Antibody Fv design against a bacterial DUF1330 domain-containing protein

The starting design is an antibody Fv that sits across two helical stretches of its target, a bacterial DUF1330 domain-containing protein. Structures and binding effects alike are predictions, not measurements, and may be mistaken.

Target sequence: MASAYIVFVRERSVDGDALAHYSALVPPTFAGRNVNFHVAYGRQEVLEGPKADGVVVLEFESWDEARRWYDSPEYQAAIPVRQGGATFRAILVEGTA

Starting design: VH: QVQLLESGAELARPGASVKLSCKASGYNFRIYAMQWVRQRPGQGLEWIGAIVPINGFSRYSQKFKGKATLTADTSSSTASMQLSSLASEDSAVYYCARWDFGKDYWGQGTSVTVSS VL: DIQMTQSPSSLSASLGGKVTITCKANQDILNFLAWYQHKPGKGPRLLIYYASRLGSGISSRFSGSGSGRDYSFSISNLEPEDAATYYCLQFFSSSYTFGGGTKLEIK

Binder residues carry the prefix H: for the heavy chain or L: for the light chain, and are numbered sequentially along each chain rather than by an antibody scheme. Residues without a prefix belong to the target.

The heavy chain lies mainly along the stretch from L19 to P28. H:A33 and H:V52 cover A24, H:Y32 rests on P27 and P28, and H:F57 and H:R59 meet A20. From the light chain, L:F91 and L:Y96 hydrogen-bond to H21. The second stretch, around P73, E74 and A77, faces L:F32, L:Y49, L:Y50 and L:R53. Each round makes replacements in the template, meaning the best design so far, and is compared with it.

Round 1. H:R59V, H:D100L and L:Y96R are made together. H:R59 lies against A20 and H21, H:D100 only grazes P28, and L:Y96 both touches H21 and hydrogen-bonds to it. The predicted effect is strongly negative, and the starting design remains the template. The variant cannot be placed reliably on the target. Changing two neighbors of H21 at once may be the problem, but the three replacements cannot be judged separately.

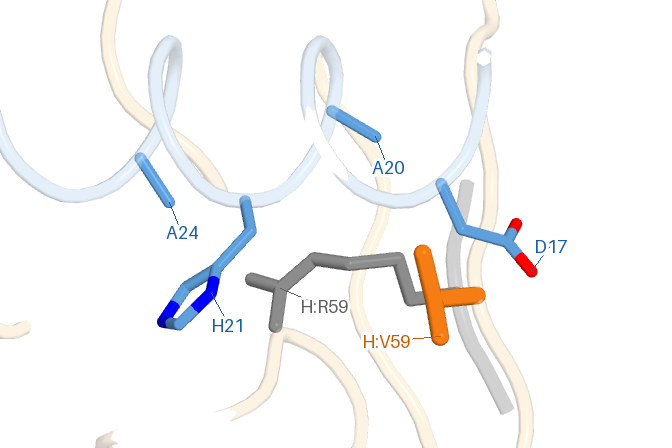
H:R59V near D17, A20, H21 and A24, with the variant laid onto the earlier pose; in the close-ups the old side chain is gray, the new one orange and target residues blue. Only one of the repeated predictions is pictured each time, with dashes for its possible hydrogen bonds; the description keeps to bonds found in a majority of the models.

Round 2. H:Y32S and H:A33P alter CDR-H1, and L:S93A alters CDR-L3. The tyrosine covers P27 and P28, the alanine sits on A24, and the serine brushes H21. This variant scores far below the template and is dropped. No dependable binding mode emerges. Serine gives up the ring that covered the prolines, while proline restricts the loop backbone beside A24, and either could contribute.

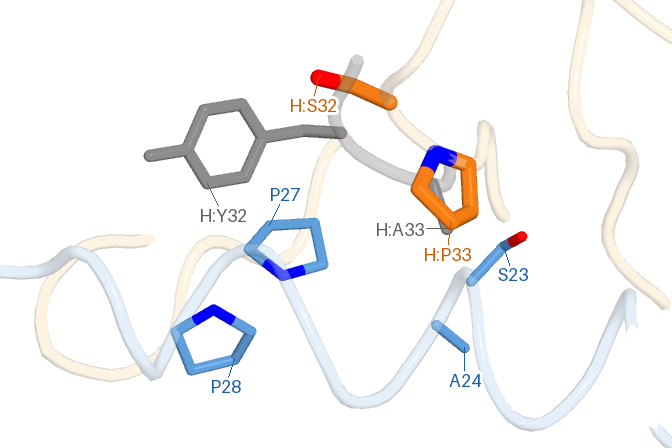
H:A33P and H:Y32S with target residues S23, A24, P27 and P28.

Round 3. L:F91L changes a CDR-L3 residue that touches L25 and makes a backbone hydrogen bond to H21. The calculation strongly disfavors it, so the phenylalanine stays. The modelled complex is too uncertain to read contacts from. Leucine is also hydrophobic and has the same backbone, which suggests that the size and flat shape of the ring matter here, perhaps in holding the loop against the helix.

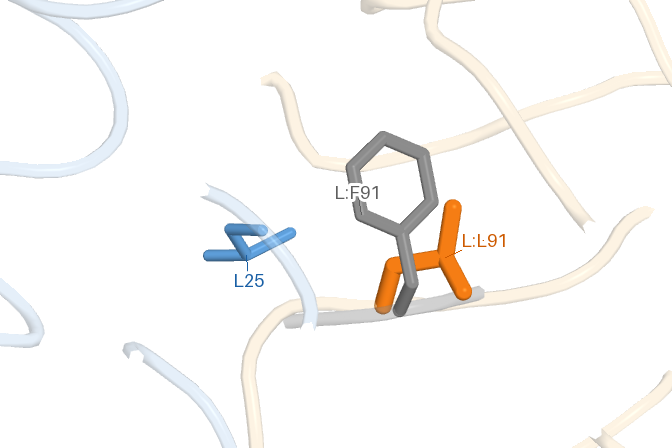
L:F91L beside target residue L25.

Round 4. L:S93F puts a large aromatic side chain in place of a serine that has only marginal contact with H21. It is predicted to destabilize the complex severely and is not kept. No trustworthy pose is found. A plausible reading is that the ring crowds the loop or the nearby target surface, since a lightly used position need not have spare room.

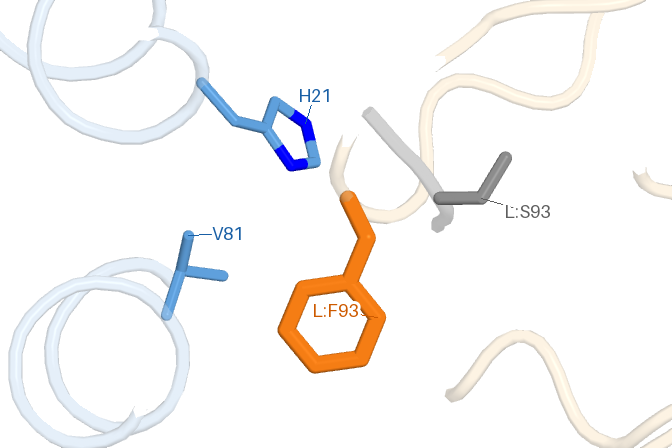
L:S93F with H21 and V81, the variant laid onto the earlier design's pose.

Round 5. The replacements are H:V52I, H:R59S and L:R53W. H:V52 sits on S23 and A24, H:R59 on A20 and H21, and L:R53 touches P73 while forming a salt bridge with E74. The set scores far below the template, which is unchanged. The position of the Fv on the target becomes uncertain. Contacts on both helical stretches are altered together, so no single cause can be assigned.

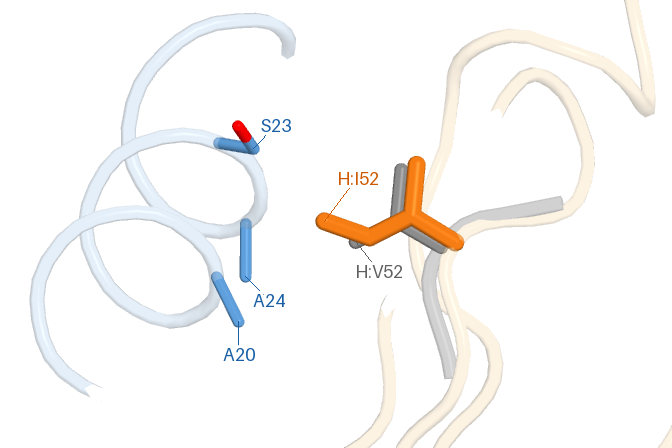
H:V52I with target residues A20, S23 and A24.

Round 6. H:R59Y exchanges the arginine lying along A20 and H21 for tyrosine. The predicted effect is positive, and this variant becomes the template. H:Y59 keeps those contacts and also reaches A24, while the framework residue H:K65 gains a salt bridge with D17. Alanines leave a shallow, nonpolar patch on a helix, and a flat ring probably covers it better than a flexible, charged side chain does.

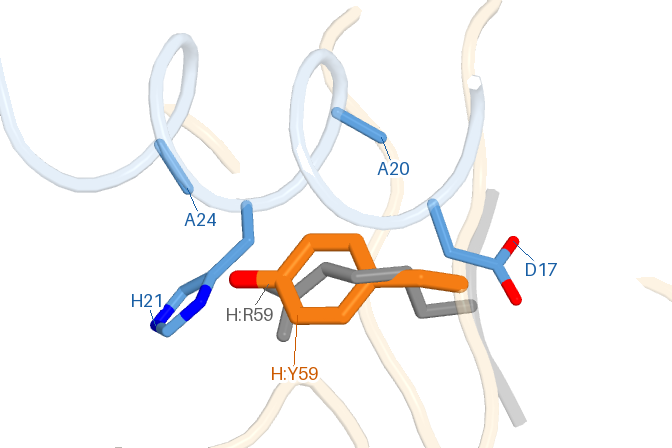
H:R59Y with target residues D17, A20, H21 and A24.

Round 7. H:W99Q, L:L30M and L:R53K are combined. H:W99 grazes P28, L:L30 has no persistent contact with the target, and L:R53 touches P73 and pairs with E74. The calculation disfavors the combination, and it is set aside. L:K53 keeps the salt bridge but loses P73, H:Q99 still grazes P28, and L:M30 stays clear of the target. These small differences do not show which replacement is costly.

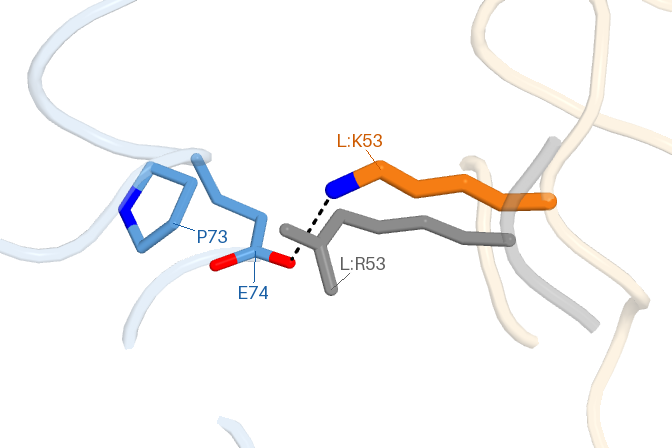
L:R53K with target residues P73 and E74.

Round 8. H:W99Q is made alone, replacing the CDR-H3 tryptophan at the fringe of P28. It scores far below the template and is discarded. Glutamine makes the same marginal contact, so target contacts do not explain the loss. The tryptophan may support CDR-H3 or the junction between the two chains. This replacement is the likely liability in round 7, although it is unclear why it costs more alone.

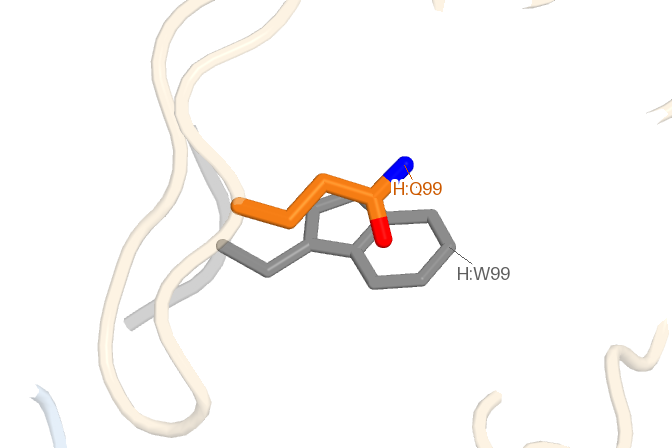
H:W99Q, with no target residue close enough to be drawn.

Round 9. L:L30M is made alone, at a CDR-L1 position with no lasting target contact. The predicted effect is essentially neutral, and the template keeps its leucine. Methionine does not engage the target either, as might be expected when hydrophobic side chains of similar size are exchanged outside the contact area.

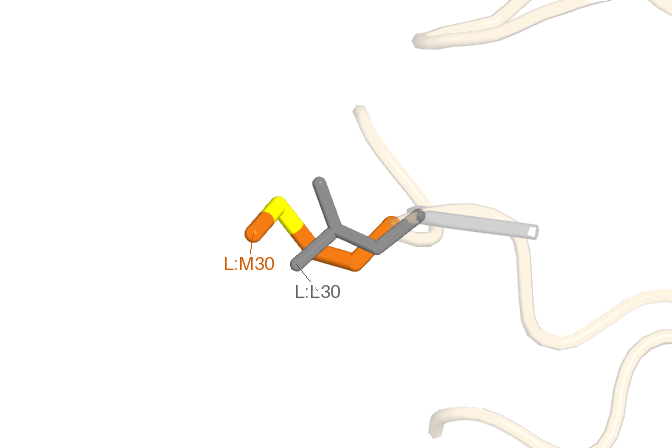
L:L30M, with no target residue near enough to appear.

Round 10. L:R53K is made alone, changing the arginine that touches P73 and bridges to E74. The variant scores about level with the template and is not adopted. Lysine preserves the salt bridge and gives up P73. Either basic side chain appears adequate here, and the arginine's contact with the proline seems to add little.

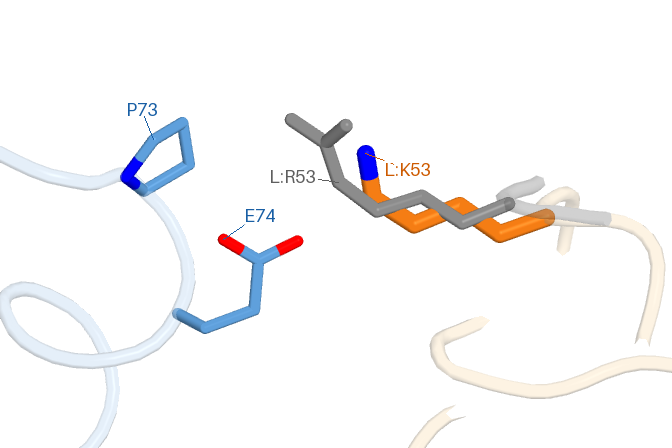
L:R53K beside P73 and E74 of the target.

Round 11. H:F57W, H:D100M and L:R53H are introduced together. H:F57 rests on L19 and A20, H:D100 skims P28 and A31, and L:R53 has its contacts with P73 and E74. The set is predicted to destabilize the complex and is not carried forward. H:W57 extends to R10 and Y41, and H:M100 settles on P28, but L:H53 only brushes E74. Losing the salt bridge with no packing in its place may outweigh the added contacts, though the heavy-chain replacements could carry costs of their own.

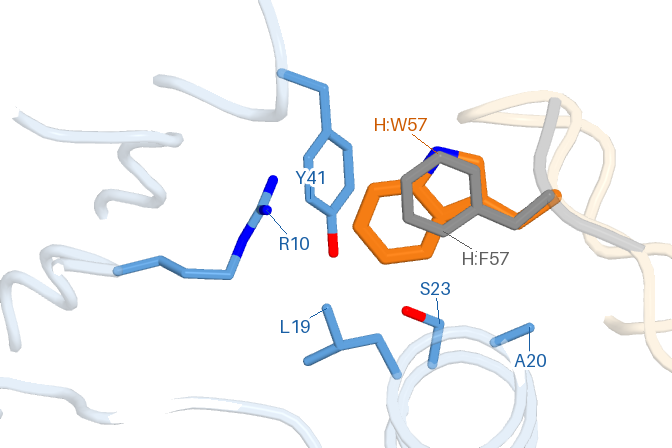
H:F57W with target residues R10, L19, A20, S23 and Y41.

Round 12. H:F101G, L:F32L and L:Y96H each make a side chain smaller. In the template, H:F101 touches L25, P28, T29 and E74, L:F32 lies on A77, and L:Y96 contacts and hydrogen-bonds to H21. The calculation favors the variant, and all three replacements enter the template. H:G101 only skims P28, L:L32 keeps A77, and L:H96 stays against H21 without the hydrogen bond. Elsewhere, H:Y59 reaches D17 and L:L30 reaches P80, while H:I31 leaves F37, H:I54 leaves A40 and H:N55 loses its hydrogen bond to S23. Removing bulk may let the Fv settle differently on the helices, but the gain belongs to the set as a whole.

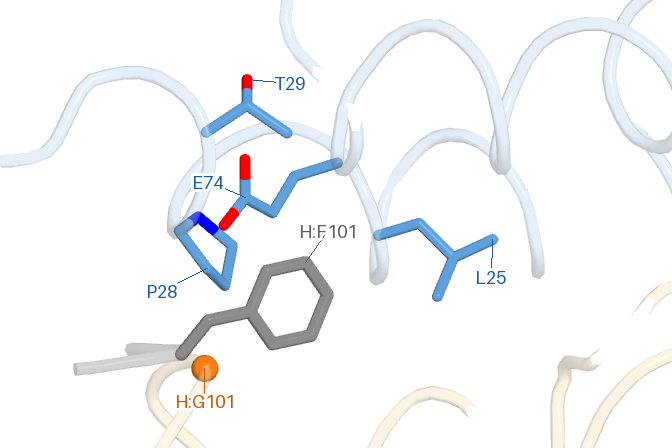
H:F101G with target residues L25, P28, T29 and E74.

Round 13. H:Y32L, L:R53F and L:F92W are made together. H:Y32 covers P27 and P28, L:R53 touches P73 and forms the E74 salt bridge, and L:F92 makes glancing contact with H21, P80 and V81. The result scores above the template and takes its place. H:L32 retains P28, L:F53 lies against P73 and E74, and L:W92 rests fully on P80 and V81. H:Y59 also gains a hydrogen bond to H21, and L:F91 now leans on that histidine. Aromatic rings suit proline and valine surfaces, so better nonpolar coverage may compensate for the lost salt bridge. None of the three is tested alone.

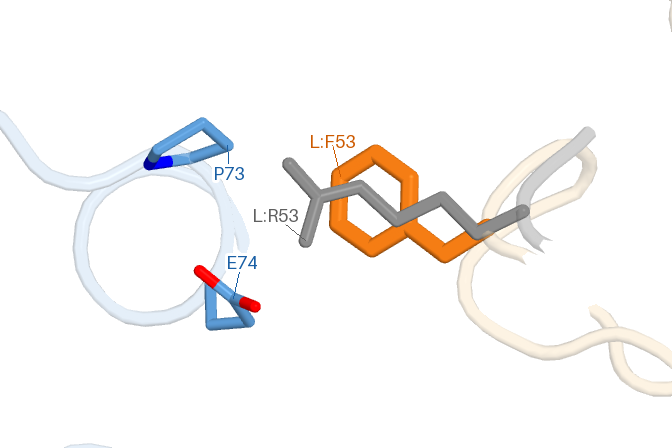
L:R53F with target residues P73 and E74.

Round 14. H:Y59D replaces the tyrosine that covers A20, H21 and A24 and hydrogen-bonds to H21. The predicted effect is strongly negative, and the tyrosine is retained. The calculation yields no reliable arrangement of the complex. Aspartate is probably too short and polar to cover the alanines, and it would bring a negative charge near D17.

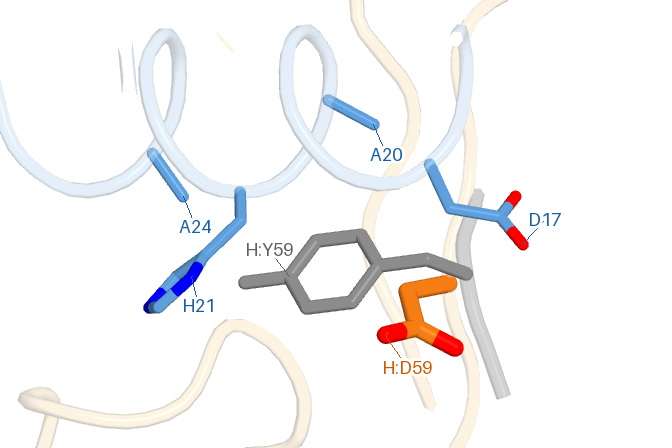
H:Y59D with target residues D17, A20, H21 and A24.

Round 15. The replacements are H:L32V, H:V52N and L:Y50I. H:L32 touches P28, H:V52 sits on S23 and A24, and L:Y50 lies over E74 and A77. The variant scores below the template and is dropped. H:V32 no longer holds any target contact. H:N52 hydrogen-bonds to the backbone of A20 and keeps S23 but leaves A24, while L:I50 keeps both its partners. H:F57 also loses A20, H:Y59 loses its hydrogen bond to H21, and L:F53 loses E74. The new polar contact apparently does not repay this general loosening.

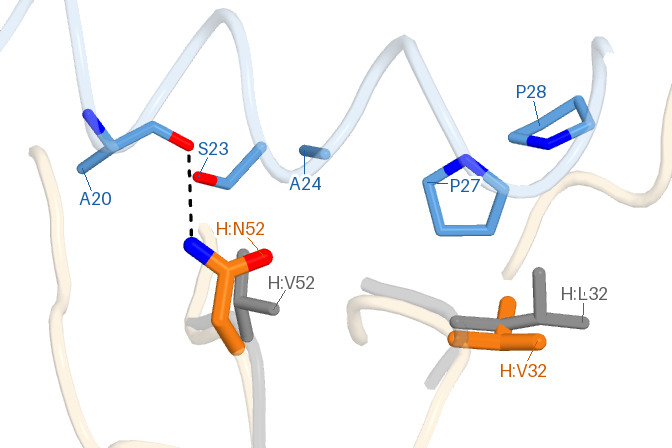
H:V52N and H:L32V with target residues A20, S23, A24, P27 and P28.

Round 16. L:Y50R places a positive charge where the tyrosine lies over E74 and A77. It is predicted to destabilize the complex greatly, and the template stands. The arginine does form a salt bridge with E74, but it leaves A77. L:L32 loses A77 too, L:F53 loses P73, and the hydrogen bond from H:Y59 to H21 disappears. The charge pair seems to come at the price of a shifted fit and poorer coverage of this helix.

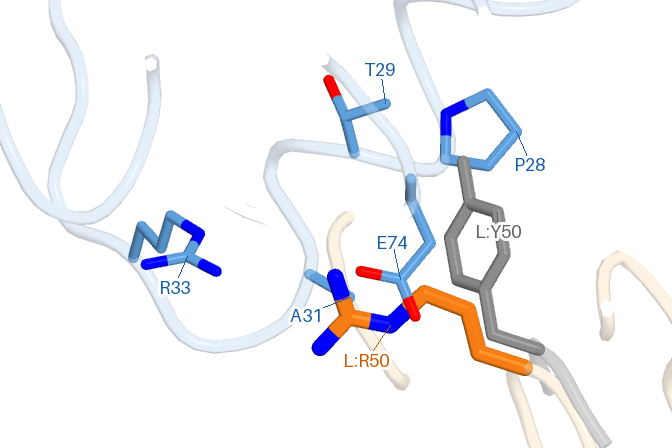
L:Y50R with P28, T29, A31, R33 and E74, the old binder laid onto the new pose.

Round 17. H:Y59S, L:F91N and L:S94Y all change residues near H21. H:Y59 spans A20, H21 and A24, L:F91 touches H21 and L25, and both hydrogen-bond to H21. L:S94 touches D17. The set is heavily disfavored by the calculation and is not kept. No convincing pose remains. Losing both rings is a likely cause, in line with rounds 3 and 14, while the part played by L:S94Y is unknown.

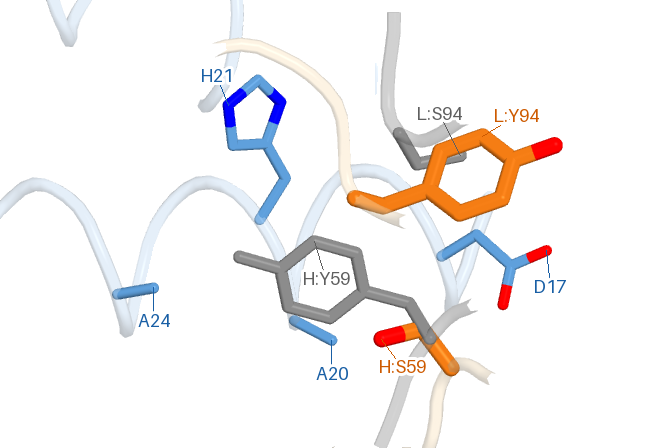
H:Y59S and L:S94Y with target residues D17, A20, H21 and A24.

Round 18. H:Y59W, L:F53M and L:S94L are combined. H:Y59 covers A20, H21 and A24 and hydrogen-bonds to H21, L:F53 lies on P73 and E74, and L:S94 sits by D17. The variant scores far below the template and is discarded. Its placement on the target is unresolved. Tryptophan lacks the tyrosine's hydroxyl and, together with the leucine, may crowd the helix around D17 and H21, but the individual effects are not separated.

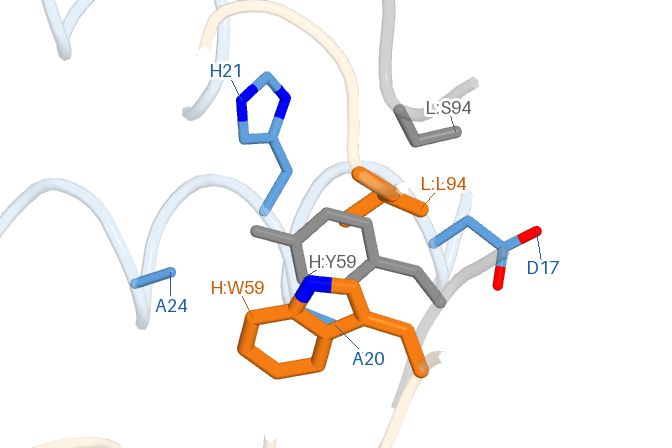
H:Y59W and L:S94L with target residues D17, A20, H21 and A24.

The best design is the template from round 13, which scores far above the start and has a confidently predicted interface. It carries H:Y32L, H:R59Y, H:F101G, L:F32L, L:R53F, L:F92W and L:Y96H.

Final design: VH: QVQLLESGAELARPGASVKLSCKASGYNFRILAMQWVRQRPGQGLEWIGAIVPINGFSYYSQKFKGKATLTADTSSSTASMQLSSLASEDSAVYYCARWDGGKDYWGQGTSVTVSS VL: DIQMTQSPSSLSASLGGKVTITCKANQDILNLLAWYQHKPGKGPRLLIYYASFLGSGISSRFSGSGSGRDYSFSISNLEPEDAATYYCLQFWSSSHTFGGGTKLEIK

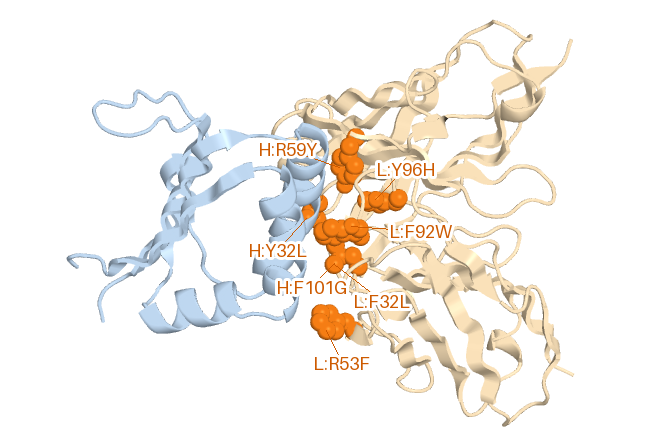
The whole final complex, with the target pale blue, the binder pale orange and the side chains that differ from the start as orange spheres.

The predictions favor a binder that covers both helical stretches with closely fitted, mostly nonpolar side chains. Around A20, H21, A24 and L25, the clearest preferences are for tyrosine at H:59 and phenylalanine at L:91, with compact H:A33 and H:V52 over A24 and H:K65 paired with D17. Tryptophan is preferred to glutamine at H:99 despite its modest contact with P28. On the other stretch, the favored arrangement has L:Y50 and L:F53 over P73, E74 and A77, and L:W92 on P80 and V81. L:F53 and L:W92 are supported only as part of a combination, as are the smaller side chains at H:32, H:101, L:32 and L:96.

The calculations argue against aspartate at H:59, leucine at L:91 and a bulky ring at L:93. They also disfavor trading the ring at L:50 for a salt bridge, since the best predicted design covers E74 without pairing with its charge.